Interviewer: The target is a DUF4258 domain-containing protein from Pseudomonadota, with this sequence: MNITHHGELRQQQRGIPSAIVDLVLTYGSRVYDNQGGVTKYLDRRSRKAIERDKGREFVKRYSNQMNVYVVQSAIDGRVITCGHRHTRINRH

The starting nanobody, numbered sequentially along its chain, is: QVQLVESGGGLVQAEGSLRLSCLVSGDISSNDDLGWYRQAPGKQREFVARIDGGDGAYYADSVRGRFTISKDNSKKTLYLQMGSLQPEDTAVYYCRLDSSEFYWGQGTQVTVSS

Predicted complex (target, then binder):
């Protein structure tokens, strides 16, 4: 996982396990911004892919921890920050 | 495991046209995005165009109206049709697959002479 110092601090402050960040990076849908970042988050398509690969019980067990977003650099993919979602992320 | 190979670069006169191809080997998910980036000498690599799994196309302002991105899923090939080329379009053009990670091709040189 390529993560900046700021991204690492936000993960620690928000109590987001590294396994959940990895899940978002692997299965997340992407929203590209005009400031050199891409936001990843788990949606219904993501959860189906997770269920296919890891099973239904995995998704049920960790469902309440999956409402997470991760922001990466759009060029090199390093993690800039992460956090908990409160609203739907708009796709462009 | 994923490899991208660009082709179709070369020398072209201003106002000319060129079509770049990118052959993608390996597994591609319907959630993956494919795109083109370019890097001119002395400049940072910049976004040119992207096509998503739903065939939505997105372009940098500097190329909108002149370039067209497309793909052929059966051939696993991404295309960039470049028209009305200008000397400032001179760059190494890179194909990229956006999956869980970003996978880059080796690049193909495009040179537009005045």
């Amino acid at each position: 996982m390529n993560i900046t110092h700021h991204g690492e601090l936000r993960q620690q402050q928000r109590g987001i396990p590294s396994a959940i960040v990895d899940l978002v990076l692997t299965y997340g849908s992407r929203v590209y911004d005009n400031q050199g970042g891409v936001t990843k988050y788990l949606d219904r398509r993501s959860r189906k892919a997770i269920e296919r690969d890891k099973g239904r019980e995995f998704v049920k067990r960790y469902s309440n921890q999956m409402n997470v977003y991760v922001v990466q650099s759009a060029i090199d993919g390093r993690v800039i920050t992460c956090g908990h979602r409160h609203t739907r992320i708009n796709r462009h | 495991q994923v490899q991208l190979v660009e082709s179709g670069g070369g020398l072209v006169q201003a106002e000319g046209s060129l079509r770049l191809s990118c052959l993608v080997s390996g597994d591609i998910s319907s959630n993956d995005d494919l795109g083109w980036y370019r890097q001119a000498p002395g400049k940072q690599r910049e976004f040119v165009a992207r096509i998503d799994g739903g065939d939505g196309a997105y372009y940098a302002d500097s190329v909108r109206g002149r370039f067209t991105i497309s793909k052929d899923n059966s051939k696993k090939t991404l295309y960039l049709q470049m028209g009305s080329l200008q000397p400032e379009d001179t760059a190494v053009y890179y194909c990229r697959l956006d999956s869980s990670e970003f996978y880059w091709g080796q690049g193909t040189q495009v040179t537009v002479s005045s």

Designer: Every structure here is a prediction, and every verdict on binding comes from computation rather than measurement.

Interviewer: What does D52N do? The binder's Asp52, in CDR2, has no stable contact with the target.

Designer: The mutant is predicted to bind better and becomes the incumbent, the design to beat. Asn52 makes no lasting contact either, so the contacts don't explain the gain.

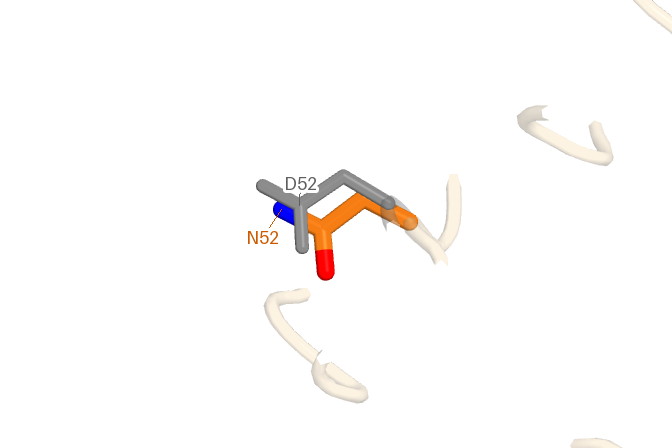
D52N, with no target residue near enough to draw; close-ups show the old side chain in gray, the new one in orange and target residues in blue. Only one of the repeated predictions is pictured each time, with dashes for its possible hydrogen bonds; only those that persist from model to model count as bonds in the text.

Interviewer: How about D33R, R50K and D98N together? The binder's Asp33 in CDR1, Arg50 in CDR2 and Asp98 in CDR3 all lie against the target's Tyr32. Both aspartates hydrogen-bond to it and also engage target Arg30, Asp33 through a salt bridge.

Designer: This one is predicted to bind far worse, and no reliable binding mode emerges. Removing two acids and adding an arginine near the target's Arg30 plausibly causes repulsion, though no single mutation can be blamed.

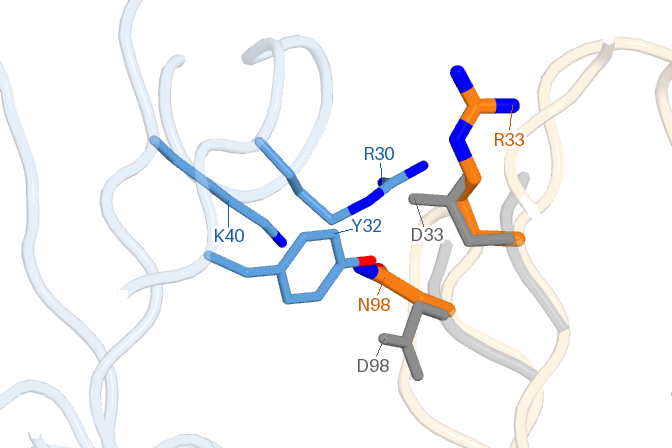
D33R and D98N, laid onto the incumbent's pose, with target Arg30, Tyr32 and Lys40.

Interviewer: And D33N alone, at that aspartate touching target Arg30 and Tyr32?

Designer: It is expected to hurt badly. Asn33 keeps the hydrogen bond to Tyr32 but loses the packing and the salt bridge, and binder Asn31 lets go of target Arg45. Binder Asp98 gains salt bridges to target Arg30 and Lys40, apparently without compensating. Since asparagine is nearly the same shape as aspartate, the charge probably matters.

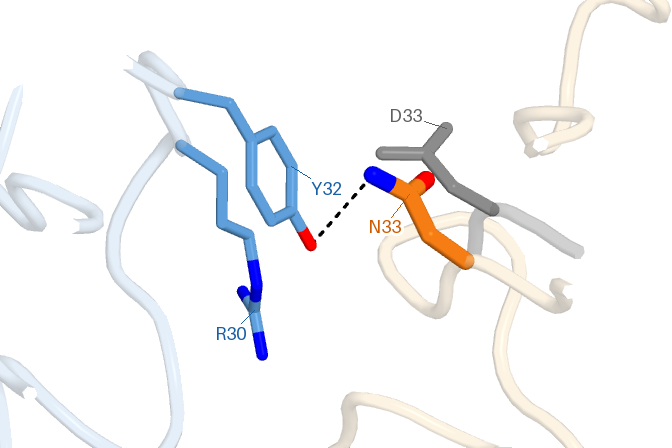
D33N beside target Arg30 and Tyr32.

Interviewer: What about R50A, Y58V and F102M? In the binder's CDR2, Arg50 rests on target Tyr32 and Tyr58 has no persistent contact. Phe102, in CDR3, lies against target Val38, Ala74 and Gly77.

Designer: The combination is predicted to bind better, so all three are carried forward. The nanobody shifts on the target. Its Ala50, Val58 and framework Phe47 all meet Tyr32, while Met102 touches Gly77. Binder Asn31 trades target Arg45 for Tyr27, and binder Tyr37 moves from target Ile75 to Ala74. Smaller or more flexible side chains may allow a closer fit, but the credit belongs to the set.

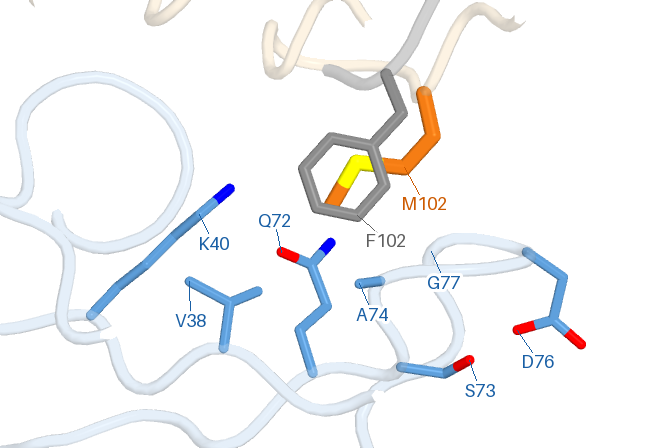
F102M among target Val38, Gln72, Ala74 and Gly77.

Interviewer: Arg96, in the binder's CDR3, now leans on target Ala74 and hydrogen-bonds to its backbone. What happens with R96L?

Designer: That is expected to help, and this mutant takes over as incumbent. Leu96 only grazes Ala74, and binder Val58 slips off target Tyr32. However, CDR3 gains contacts: Asp98 hydrogen-bonds to target Tyr32, Ser99 makes a backbone hydrogen bond with target Lys40, and Ser100 reaches target Leu25. Replacing a long, charged side chain may let the loop settle more snugly.

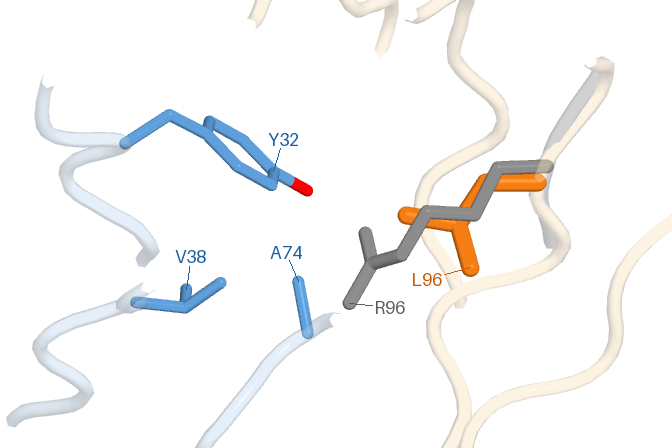
R96L near target Tyr32, Val38 and Ala74.

Interviewer: In this incumbent, binder Met102 nestles among target Val38, Gln72, Ala74 and Gly77. How does M102H fare?

Designer: Far worse binding is predicted. His102 hydrogen-bonds to Gln72 and the backbone of target Ser73 and Ala74, but it loses Val38, and binder Asp98 stops packing against target Arg30. A rigid ring may fit here less well than a pliable methionine. New hydrogen bonds need not be a net gain, since polar groups must give up water to form them.

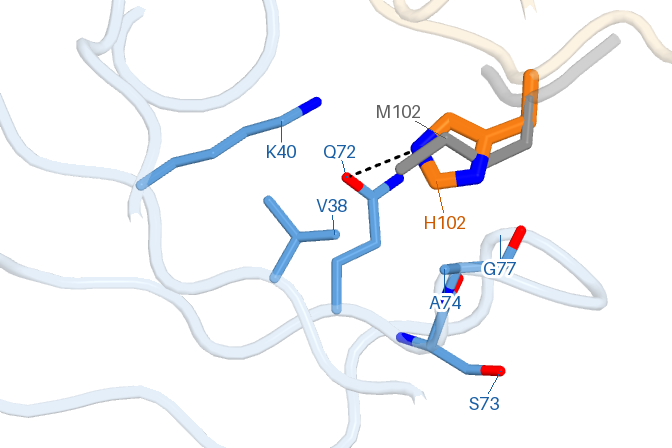
M102H with target Val38, Gln72, Ser73, Ala74 and Gly77.

Interviewer: E101R reverses the charge of a binder CDR3 residue that only brushes target Gln72. Does it matter?

Designer: Predicted binding is essentially unchanged, so Glu101 stays. Arg101 is just as distant a neighbor of Gln72, which suggests that this position is too peripheral for its charge to count.

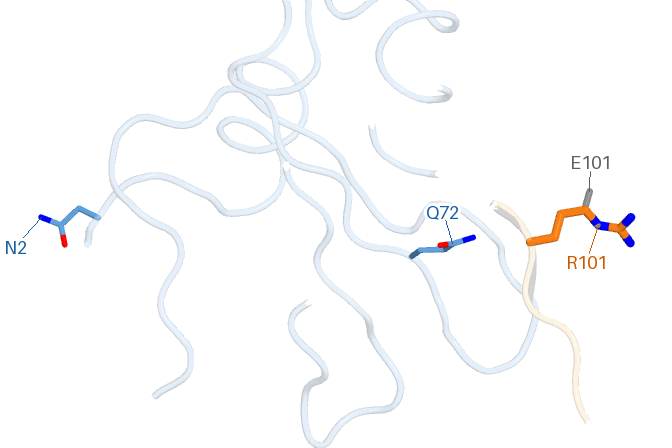
E101R near target Asn2 and Gln72.

Interviewer: What of D98G? Binder Asp98 now forms salt bridges with target Arg30 and Lys40, packs against Arg30 and Tyr32, and hydrogen-bonds to Tyr32 and, through backbone, to Arg30.

Designer: It is expected to hurt severely, and the mutant has no dependable docked position. Glycine removes the carboxylate that pairs with those positive charges, and it may also loosen the loop.

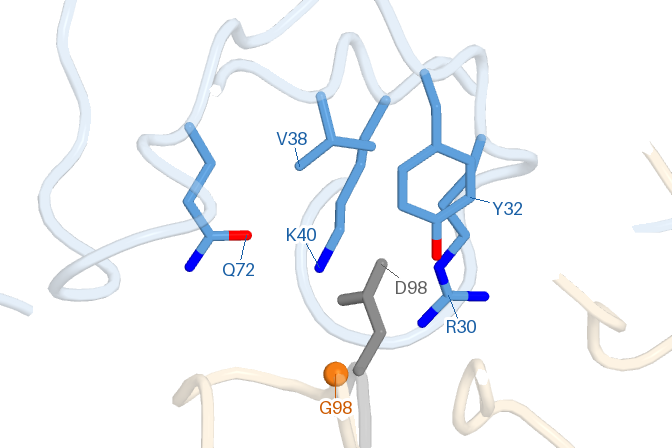
D98G with target Arg30, Tyr32 and Lys40.

Interviewer: Binder Leu96 hardly reaches target Ala74. What does L96Y give?

Designer: A mutant predicted to bind much worse. Tyr96 packs against target Tyr32 and hydrogen-bonds to it, and binder Asp33 regains its salt bridge to target Arg30. But binder Asp98 loses its own hydrogen bond to Tyr32 and its packing on Arg30. The ring seems to compete with Asp98. Both tyrosine and arginine trail leucine here, so a smaller, nonpolar residue may suit the spot.

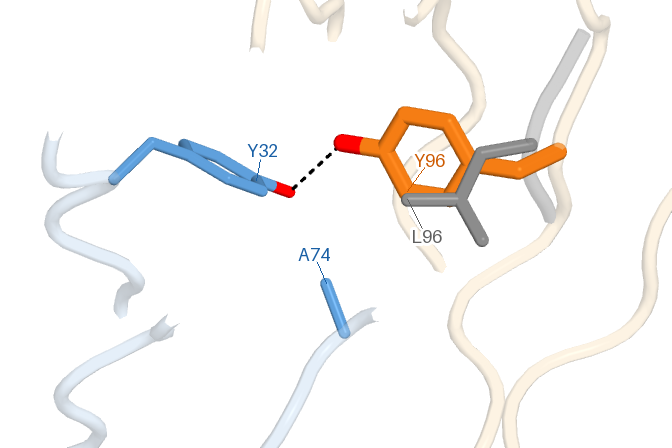
L96Y with target Tyr32 and Ala74.

Interviewer: Take N31Q, D33I and D98Y together. Binder Asn31, in CDR1, touches target Tyr27 and has a backbone hydrogen bond with Arg30. Asp33 packs against target Arg30 and Tyr32 and hydrogen-bonds to the latter, while Asp98 engages both of those and Lys40.

Designer: They are expected to hurt a great deal, and no credible complex is found. Their effects can't be separated, but hydrophobic replacements for both aspartates would leave the target's basic patch without its acidic partners.

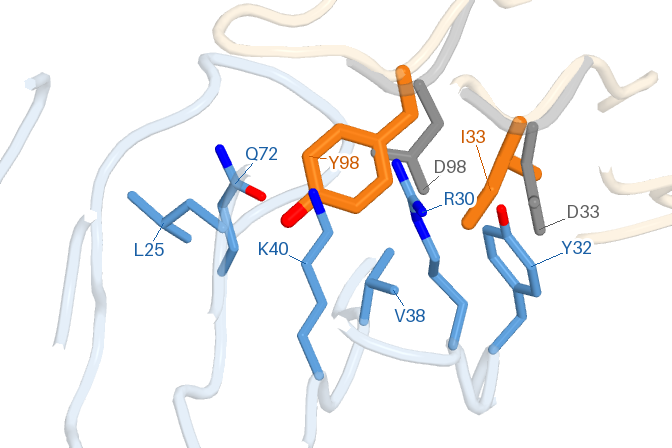
D98Y and D33I, laid onto the incumbent's pose, with target Arg30, Tyr32 and Lys40.

Interviewer: And S30T, where the binder's CDR1 serine just skims target Arg52?

Designer: It is predicted to bind about as well, and the incumbent keeps Ser30. Thr30 also skims Arg52, so the extra methyl group apparently finds little to grip or bump into.

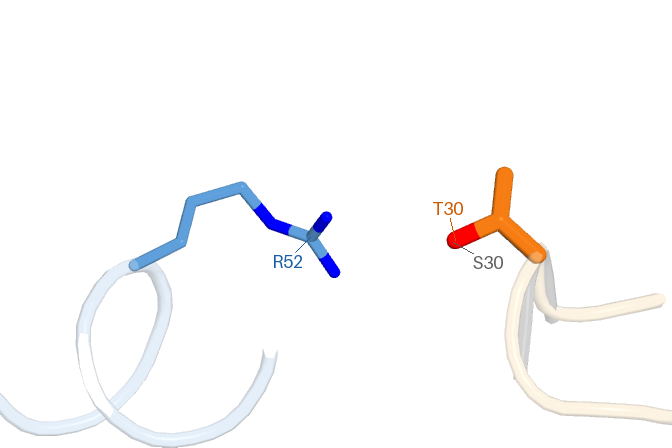
S30T near target Arg52.

Interviewer: Binder Asn52 has only a glancing contact with target Arg45. What about N52I?

Designer: The prediction is far worse binding, with no trustworthy placement on the target. So faint a contact doesn't account for that. Asparagine outdoes both aspartate and isoleucine here, perhaps because a neutral, polar side chain supports the shape of CDR2, but that is a guess.

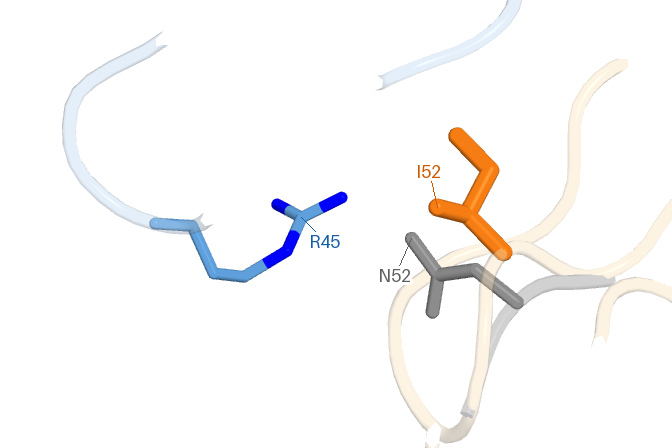
N52I, laid onto the incumbent's pose, with target Arg45.

Interviewer: How does D98T compare, at the binder aspartate that holds target Arg30, Tyr32 and Lys40?

Designer: It is expected to hurt, though less than glycine. Thr98 still hydrogen-bonds to Arg30 and Tyr32, but the salt bridges and packing are gone. A hydroxyl seems to do part of the job, with a negative charge needed for the rest.

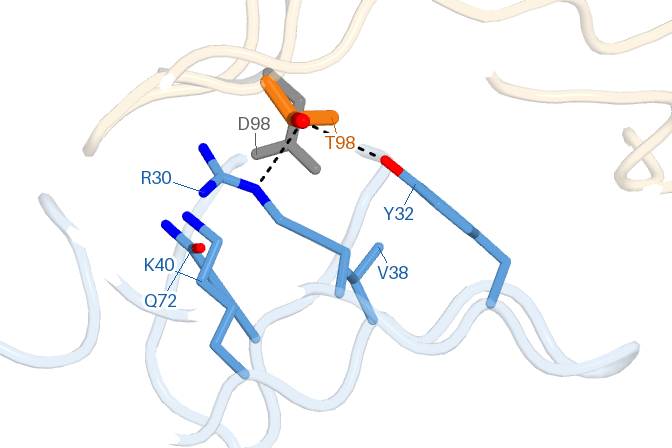
D98T with target Arg30, Tyr32 and Lys40.

Interviewer: What does M102W do, given that the binder's methionine contacts target Val38, Gln72, Ala74 and Gly77?

Designer: That mutant is predicted to bind much worse. Trp102 touches the same residues, but its neighbors suffer. Binder Ser100 loses a backbone hydrogen bond with Gln72, and framework Trp104 loses its packing and hydrogen bond with Ala74. The large ring probably props the surfaces apart.

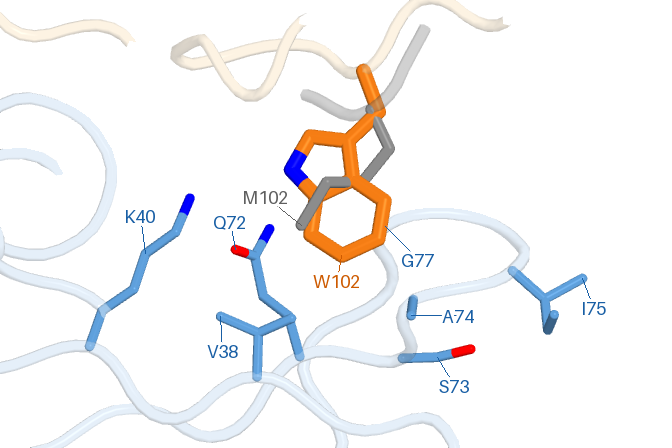
M102W among target Val38, Gln72, Ala74 and Gly77.

Interviewer: Consider A50R, V58D and M102F. Binder Ala50 sits against target Tyr32, Val58 scarcely touches it, and Met102 occupies its site by target Val38, Gln72, Ala74 and Gly77.

Designer: Together they are expected to hurt greatly. Arg50 still meets Tyr32, while Asp58 holds nothing consistently. Phe102 keeps Ala74 and Gly77 but gives up Val38 and Gln72 for target Asp76. This fits the poor showing of other rings at 102, although the CDR2 mutations could be responsible too.

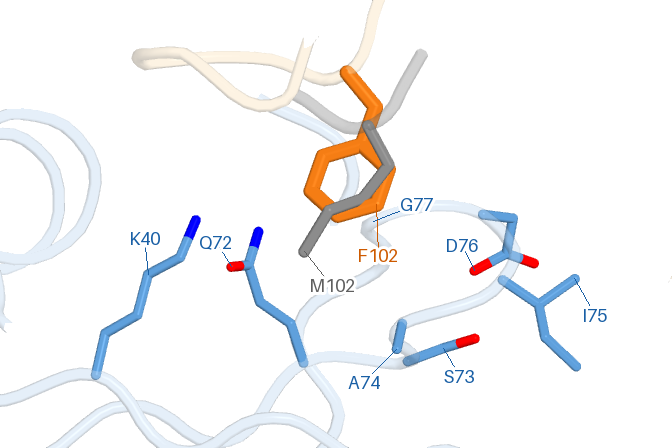
M102F with target Gln72, Ala74, Asp76 and Gly77.

Interviewer: And N31D? Binder Asn31 rests on target Tyr27 and shares a backbone hydrogen bond with Arg30.

Designer: It is expected to make little difference, so Asn31 remains. Asp31 preserves those contacts and adds a salt bridge to target Arg52, but it also comes close to target Asp53. Attraction and repulsion may roughly cancel.

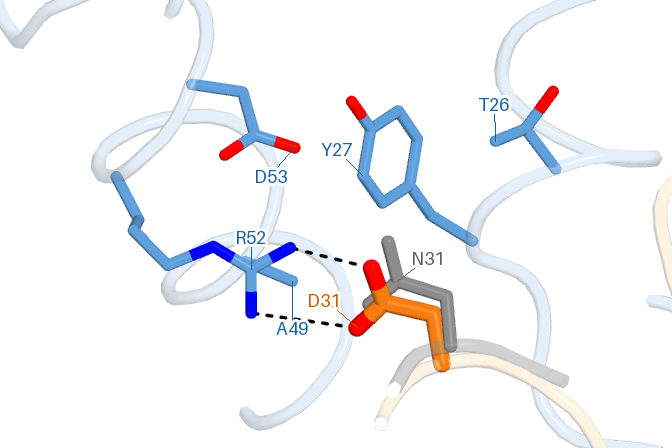
N31D with target Tyr27, Arg52 and Asp53.

Interviewer: Which design comes out on top?

Designer: The one carrying R50A, D52N, Y58V, R96L and F102M. It is predicted to bind far better than the starting nanobody, with a confidently modelled interface. Its sequence is: QVQLVESGGGLVQAEGSLRLSCLVSGDISSNDDLGWYRQAPGKQREFVAAINGGDGAVYADSVRGRFTISKDNSKKTLYLQMGSLQPEDTAVYYCLLDSSEMYWGQGTQVTVSS

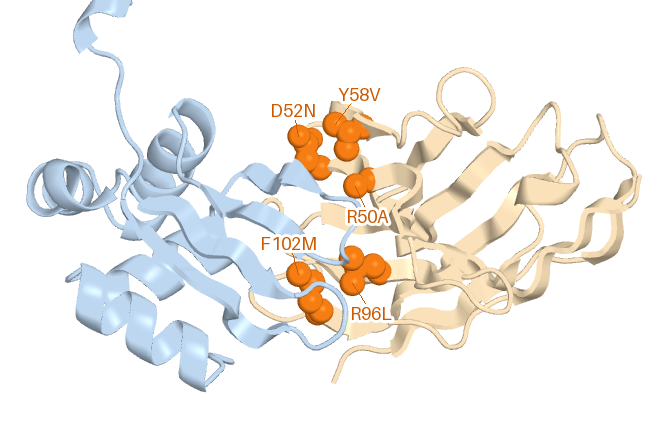
The whole final complex, with the target in pale blue, the binder in pale orange and side chains that differ from the start as orange spheres.

Interviewer: So what does this target want from a binder?

Designer: The predictions favor acidic side chains facing the target's Arg30, Tyr32 and Lys40. Binder Asp98 supplies the salt bridges, and Asp33 adds packing and a hydrogen bond to Tyr32. Around the target's Val38, Gln72, Ala74 and Gly77, they favor a flexible, nonpolar methionine at binder position 102. The binder's framework contributes too, with Phe47 on target Tyr32, and Tyr37, Arg45 and Trp104 covering target Ala74 and Ile75.

They also favor leucine at binder position 96 and asparagine at 52, though neither makes much contact. Ala50 and Val58 are supported only as part of a group. The binder's 30, 31 and 101 tolerate the substitutions tried. What the predictions warn against is neutralizing either key aspartate, putting rings at 96 or 102, placing isoleucine at 52, and adding a contact at the expense of those its neighbors already make.